How does a small protein grip a surface where oily side chains lie among charged ones, and where helices sit beside strands? It has to cover the nonpolar atoms while making up for the water that polar groups give up. That is the problem posed by this target, the cytotoxic translational repressor of a toxin-antitoxin stability system from Clostridia.

Target sequence: MTRRFRSTRKFDKQFKQLTSKTFKQAQKTIEIFMSDPTHPSLRYKKIQGTDNFYEISVNMSIRIIIEITIEASDQINTLYIIGTHDDVFPPK

Starting minibinder, 64 residues: QKKVVYNYIGAIFILKDGRVYMFVSDPDRPEGEFVEGKDKKEARKKAEELVAEWEKEKEEEENN

The predicted pose of the binder on its target:
């Protein structure tokens, strides 16, 4: 199963609006996620109460929410939203 | 260093193993896509091919 990546319009806007420091941290987090989703720094976990939403940690306060779907045997990882816990939970 | 943002080709992610992801988006699409290459050259070529495919789809819609 091949892992592929997409992003939502909302994520793209939020990503562009990050401060320089947080942007660099988020960029590094995404690179790690693309390369090795088991890396412990991600704190990668399924969000309880959802069928297919997951979270990874950029730093102590900032999370990226990821939706996972299957298309023709590909695993699609959609960067759904990024922000603080209150900004991203529950994912819509 | 300033990031370069295109309507169709955007941010670049370079992985530890050398693979490159280029982000491609279009205001008329609900989602952008990350295109993988073994290096920057291949990823850019694939990204440009995706942009061309999306432009062709828009032209076909206008002609129908």
């Amino acid at each position: 199963m091949t892992r592929r990546f997409r992003s939502t319009r909302k994520f793209d806007k939020q990503f562009k609006q990050l401060t320089s420091k947080t942007f660099k941290q988020a960029q590094k987090t995404i690179e790690i996620f693309m390369s090795d989703p088991t890396h412990p720094s991600l704190r990668y976990k399924k969000i309880q109460g959802t069928d297919n939403f997951y979270e990874i940690s950029v730093n102590m306060s900032i999370r990226i929410i990821i939706e996972i779907t299957i298309e023709a045997s590909d695993q699609i990882n959609t960067l759904y939203i990024i922000g603080t816990h209150d900004d991203v939970f529950p994912p819509k | 260093q300033k990031k370069v943002v295109y309507n169709y080709i955007g941010a670049i992610f370079i992985l530890k193993d050398g693979r490159v992801y280029m982000f491609v988006s279009d205001p008329d699409r609900p989602e952008g896509e990350f295109v993988e290459g073994k290096d920057k050259k291949e990823a850019r070529k694939k990204a440009e091919e995706l942009v061309a495919e999306w432009e062709k789809e828009k032209e076909e819609e206008e002609n129908n």

All structures and binding effects here are model predictions, so experiments might tell a different story. Each variant makes one edit to the parent sequence, the best design so far, which changes only when an edit improves on it.

## Y21N

Binder Y21, on strand 2, rests against target F5 and M34. So if I introduce Y21N, does predicted binding go down?

Yes, it drops sharply. N21 still reaches M34 but loses F5, probably because a short polar amide cannot cover the nonpolar patch that the ring spans.

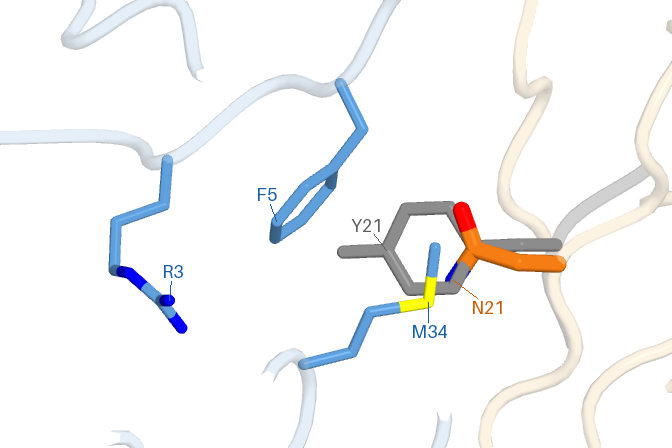
Y21N with target R3, F5 and M34, showing the old side chain in gray, the new one in orange and target residues in blue. Throughout, dashed lines are the polar contacts of just the one model drawn; the text counts only contacts that most of the models share.

## E33L

Consider E33L, on strand 3, where the binder's glutamate forms a salt bridge with target R4. Does it raise, lower or preserve predicted binding?

It raises it, and E33L joins the parent sequence. L33 only grazes target F5 and R6, while binder G32 gains a backbone hydrogen bond to target D12. The salt bridge may be worth little, and leucine may help the strand settle against the target.

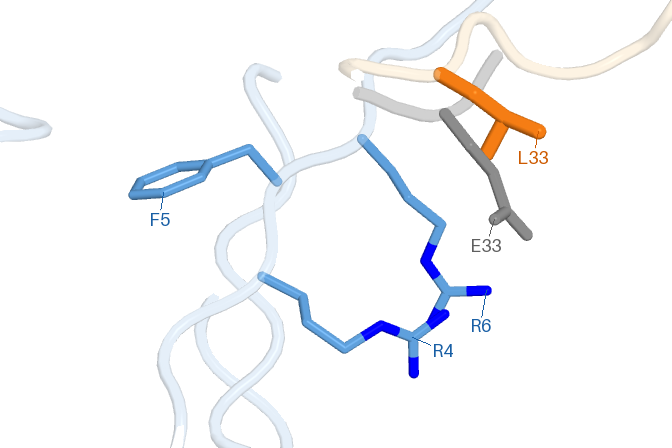
E33L with target R4, F5 and R6.

## F13A

Binder F13, on strand 1, nestles among target helix residues F15, Q27, I30, E31 and M34. Would the F13A variant be expected to bind better or worse than the parent sequence?

Far worse, and no reliable bound arrangement emerges. A methyl group presumably leaves most of the ring's space empty.

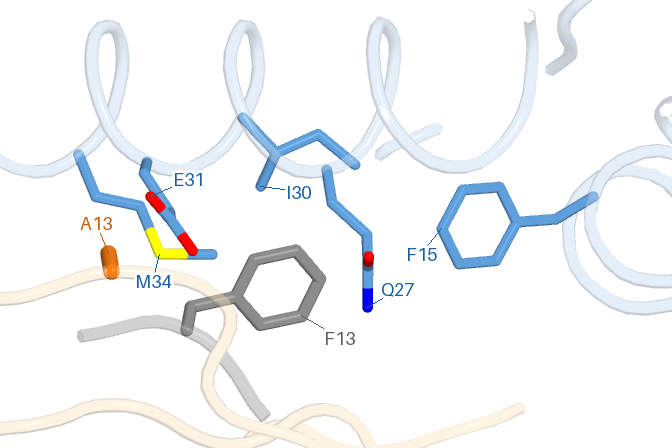
F13A with target F15, Q27, I30, E31 and M34.

## F34L

Binder F34, on strand 3, pairs its backbone with target F5 and contacts F5, R6, S7, M34 and L79. If I introduce F34L, does modelled binding fall?

Yes, steeply, and the binder's placement becomes uncertain. Leucine is also hydrophobic, which suggests that the ring's size and flat shape matter.

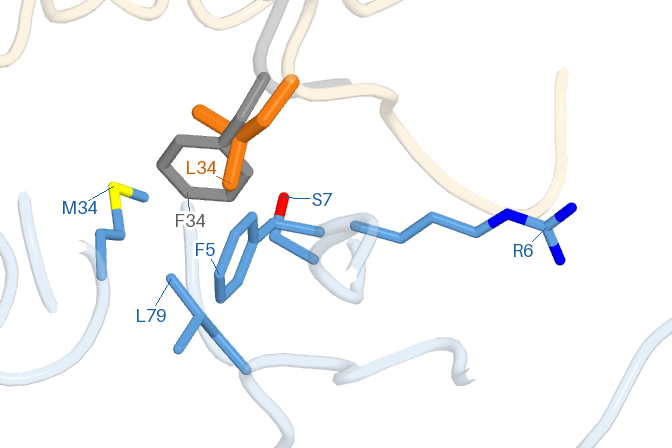
F34L with target F5, R6, S7, M34 and L79.

## R29W

Consider R29W, at a binder loop residue whose backbone hydrogen-bonds to target R9. Does computed binding rise, fall or hold?

It falls a long way. W29 keeps that bond and binder S25 gains one to target D12, but binder P30 loses its backbone bond with R9, and binder A11 leaves target F15. The bulky indole may reshape the loop, though these contacts hardly explain so large a loss.

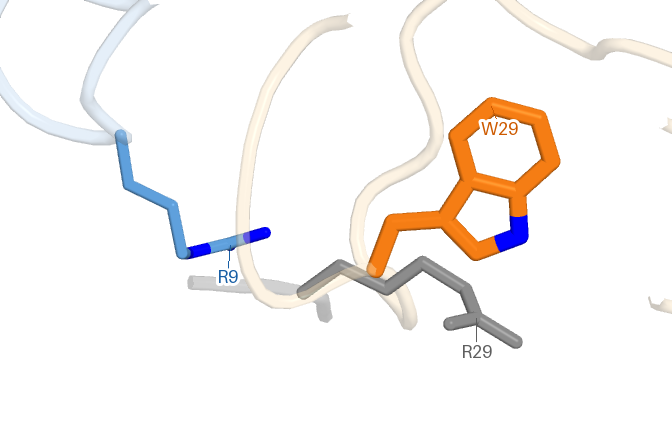
R29W with target R9.

## Y21T

Y21T replaces the binder ring that lies on target F5 and M34. Is this variant predicted to bind better or worse than the parent sequence?

Much worse, with no dependable model of the complex. Threonine suits strands, but like asparagine it probably lacks the reach to cover this patch.

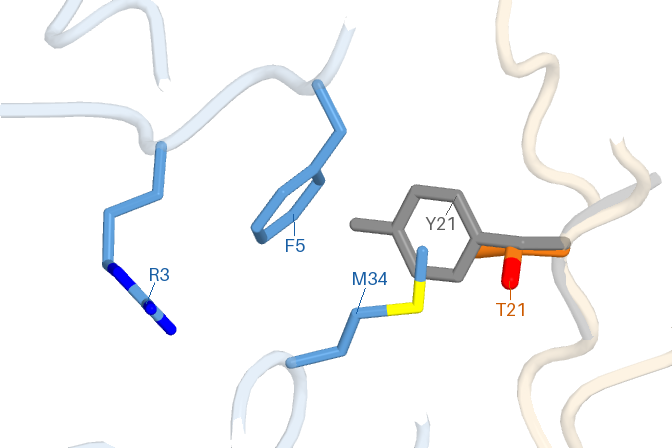
Y21T laid onto the parent sequence's pose, with target R3, F5 and M34.

## R19V

Binder R19, on strand 2, only brushes target M34. So if I introduce R19V, does predicted binding go down?

Yes, it drops heavily, and the binder cannot be placed with confidence. So faint a contact does not explain this; arginine may matter to the binder's own fold or charge.

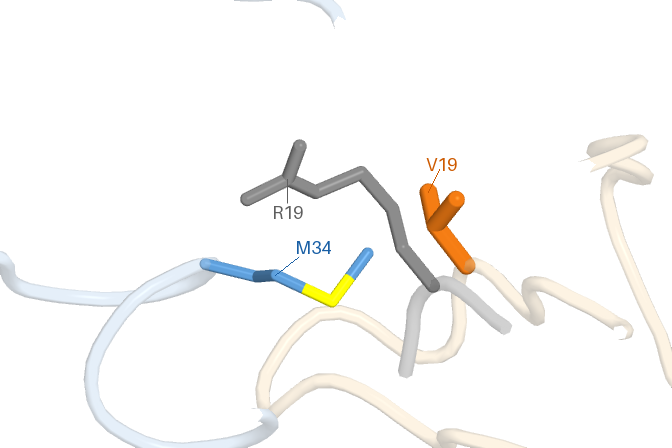
R19V with target M34.

## L15S

Consider L15S, on strand 1, where the binder's leucine leans on target E31 and M34. Does it raise, lower or preserve modelled binding?

It lowers it greatly, leaving the bound geometry in doubt. Small, polar serine likely cannot shield the methionine as leucine does.

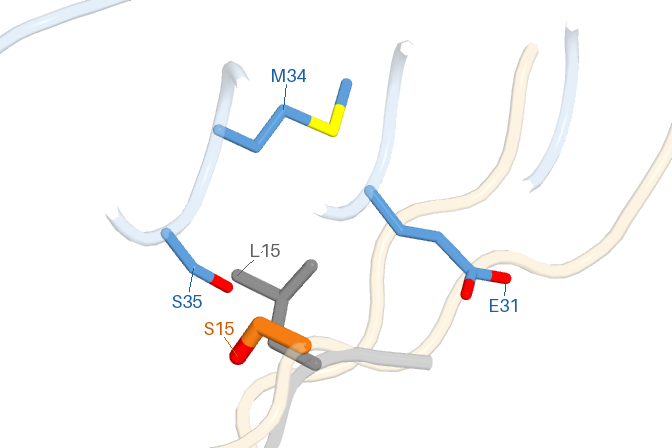
L15S laid onto the parent sequence's pose, with target E31, M34 and S35.

## F13K

F13K puts a positive charge where the binder's ring meets target F15, Q27, I30, E31 and M34. Should we expect better or worse binding than with the parent sequence?

The prediction is far worse, without a trustworthy complex. Lysine could in principle pair with target E31, but a flexible, charged chain seems a poor substitute for a ring among nonpolar neighbours.

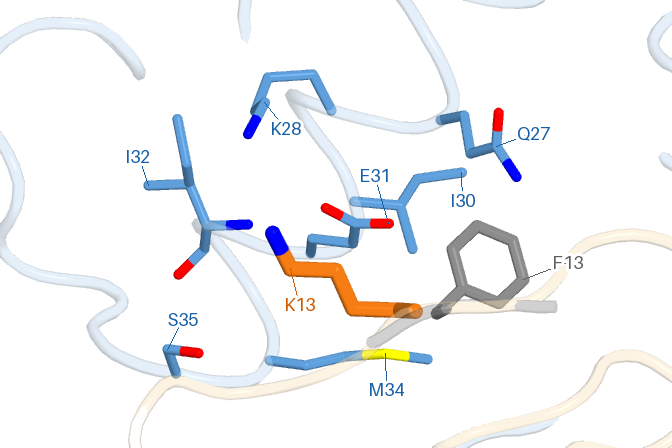
F13K laid onto the parent sequence's pose, with target Q27, K28, I30, E31, I32, M34 and S35.

## G32Q

Binder G32, on strand 3, pairs with the backbone of target S7 and makes further hydrogen bonds to S7 and D12. If I introduce G32Q, does computed binding go down?

Yes, by a wide margin, and no clear docking position remains. The close backbone approach probably leaves too little room for glutamine's side chain.

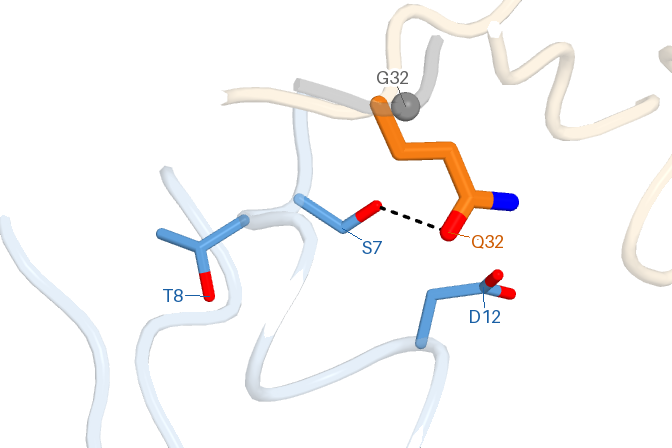
G32Q with target S7, T8 and D12.

## E31Y

Consider E31Y, on strand 3, where binder E31 makes a salt bridge with target R6. Does it raise, lower or preserve predicted binding?

It raises it, so E31Y is carried forward. Y31 lies against target R6, T8 and T78. That broader contact apparently outweighs losing the salt bridge, the contacts of binder A11 and F23 with target F15, and binder P30's backbone bond with target R9.

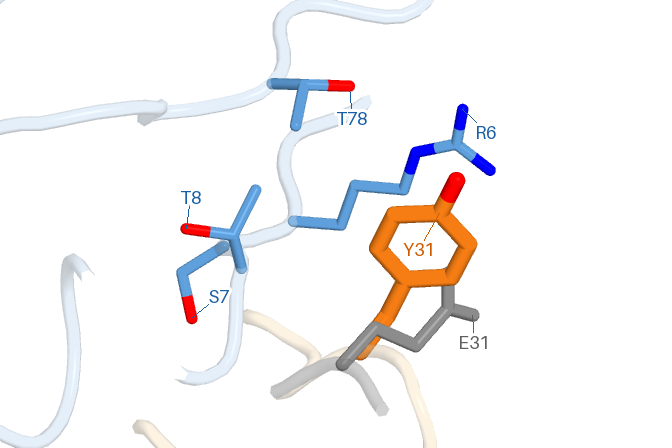
E31Y with target R6, S7, T8 and T78.

## L15R

Binder L15 now touches target E31, M34 and S35. Would the L15R variant be expected to bind better or worse than the parent sequence?

Much worse, and its position on the target is unresolved. Together with serine's result, this suggests a need for moderate nonpolar bulk, despite the nearby glutamate.

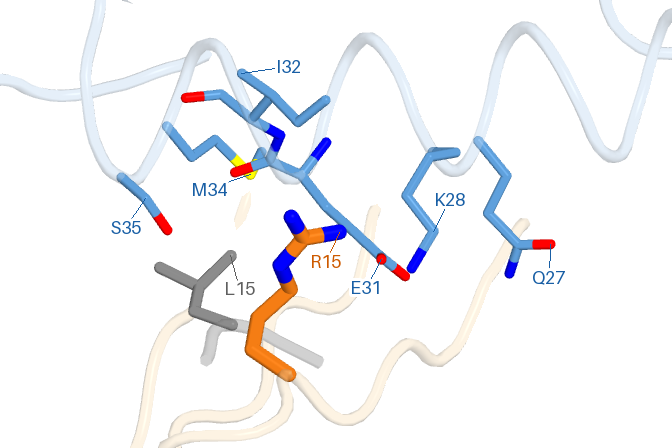
L15R laid onto the parent sequence's pose, with target Q27, K28, E31, I32, M34 and S35.

## F23H

Binder F23, on strand 2, sits against target D12. So if I introduce F23H, does modelled binding go down?

No, it goes up, and F23H enters the parent sequence. H23 keeps that contact and adds hydrogen bonds to target S7 and D12. Imidazole likely suits this polar spot because it offers bonding nitrogens while remaining a flat ring.

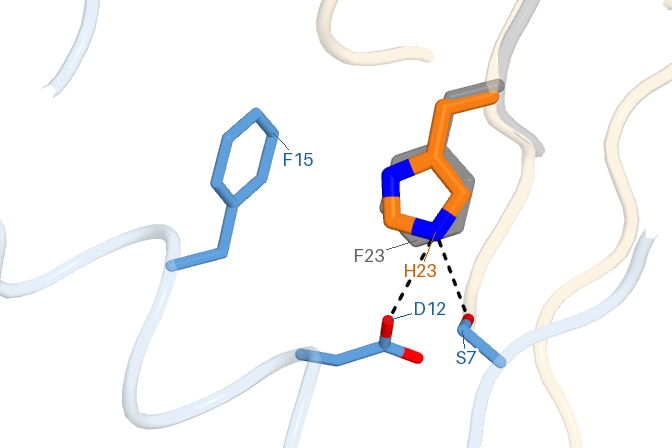
F23H with target S7, D12 and F15.

## I14M

Consider I14M, on strand 1, where the binder's backbone hydrogen-bonds to target E31. Does it raise, lower or preserve computed binding?

It roughly preserves it, and the parent sequence keeps I14. M14 makes the same bond, which plausibly depends little on the side chain.

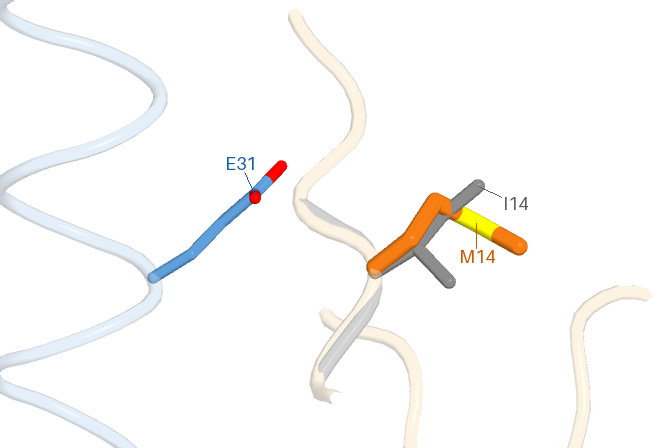
I14M with target E31.

## F34Y

F34Y adds a hydroxyl to the binder ring that contacts target F5, R6, S7, M34 and L79. Is this variant predicted to bind better or worse than the parent sequence?

Neither; it is about the same, so F34 stays. Y34 retains those contacts and the backbone bond with F5. Unlike leucine, it keeps the aromatic shape that seems to matter.

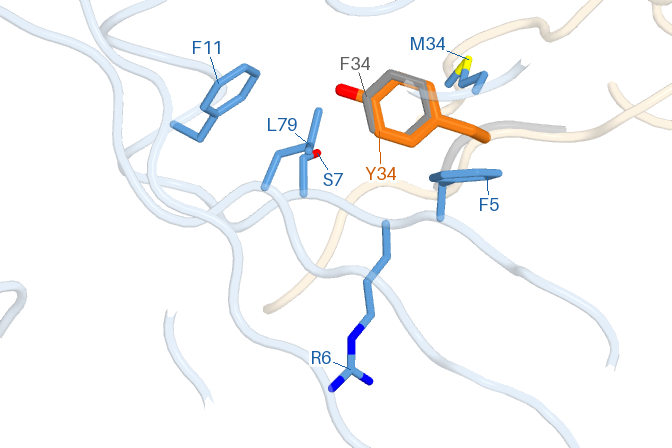
F34Y with target F5, R6, S7, F11, M34 and L79.

## F13Y

Binder F13 still sits among target F15, Q27, I30, E31 and M34. If I introduce F13Y, does predicted binding fall?

No, it holds about steady, and the edit is not kept. Y13 loses target F15 but retains the other contacts, so the shared ring appears to do most of the work.

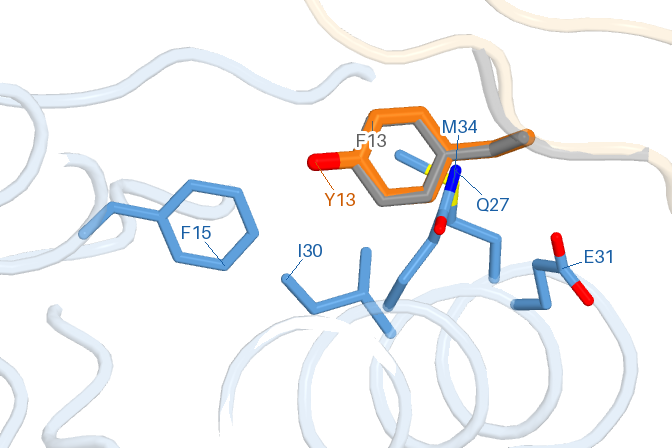
F13Y with target F15, Q27, I30, E31 and M34.

## F13D

Consider F13D, which puts a short acid in place of that same ring between target F15, Q27, I30, E31 and M34. Does modelled binding rise, fall or hold?

It falls severely. D13 finds no stable target contact. Binder I12 and I14 lose their backbone bonds to target Q27 and E31, and binder L15 leaves target M34. Instead, binder Y8 makes a backbone bond to Q27, and binder I9 touches Q27 and I30. The binder seems to shift, perhaps because burying a carboxylate near target E31 is costly.

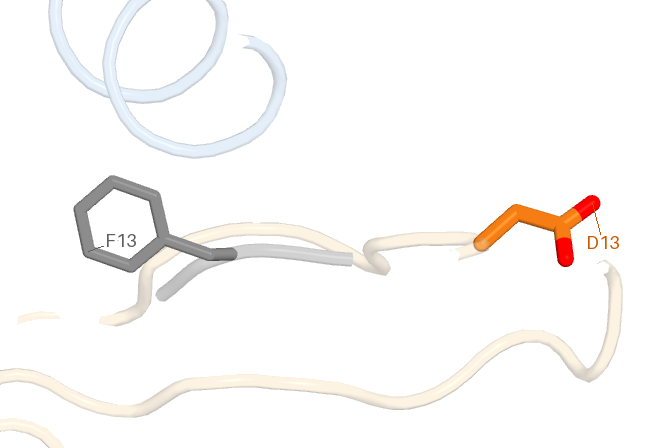
F13D, with the previous binder laid onto the new pose and no target residue near enough to draw.

## What this target asks of a binder

The best design overall combines F23H, E31Y and E33L, and is predicted to bind far better than the starting minibinder, with a confidently modelled interface.

Its sequence: QKKVVYNYIGAIFILKDGRVYMHVSDPDRPYGLFVEGKDKKEARKKAEELVAEWEKEKEEEENN

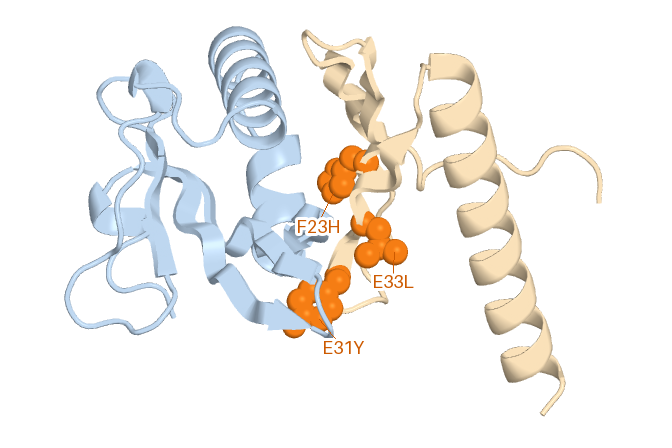
The whole final complex, with the target pale blue, the binder pale orange and side chains that differ from the start as orange spheres.

The predictions favor a nonpolar cluster around target M34: aromatic rings at binder positions 13 and 34, where phenylalanine and tyrosine both serve, with tyrosine at 21 and leucine at 15. They disfavor the smaller or charged replacements tried in this cluster, even leucine at 34.

Along the target's strand, they favor backbone pairing of binder G32 and F34 with target S7 and F5, keeping glycine at 32. Tyrosine at binder position 31 and leucine at 33 are preferred to salt-bridging glutamates, while histidine at 23 supplies hydrogen bonds to target S7 and D12.

Binder position 14, which bonds through its backbone, tolerates methionine. Sparse side-chain contact does not guarantee such freedom, however: the predictions strongly favor binder R19 over valine and binder R29 over tryptophan.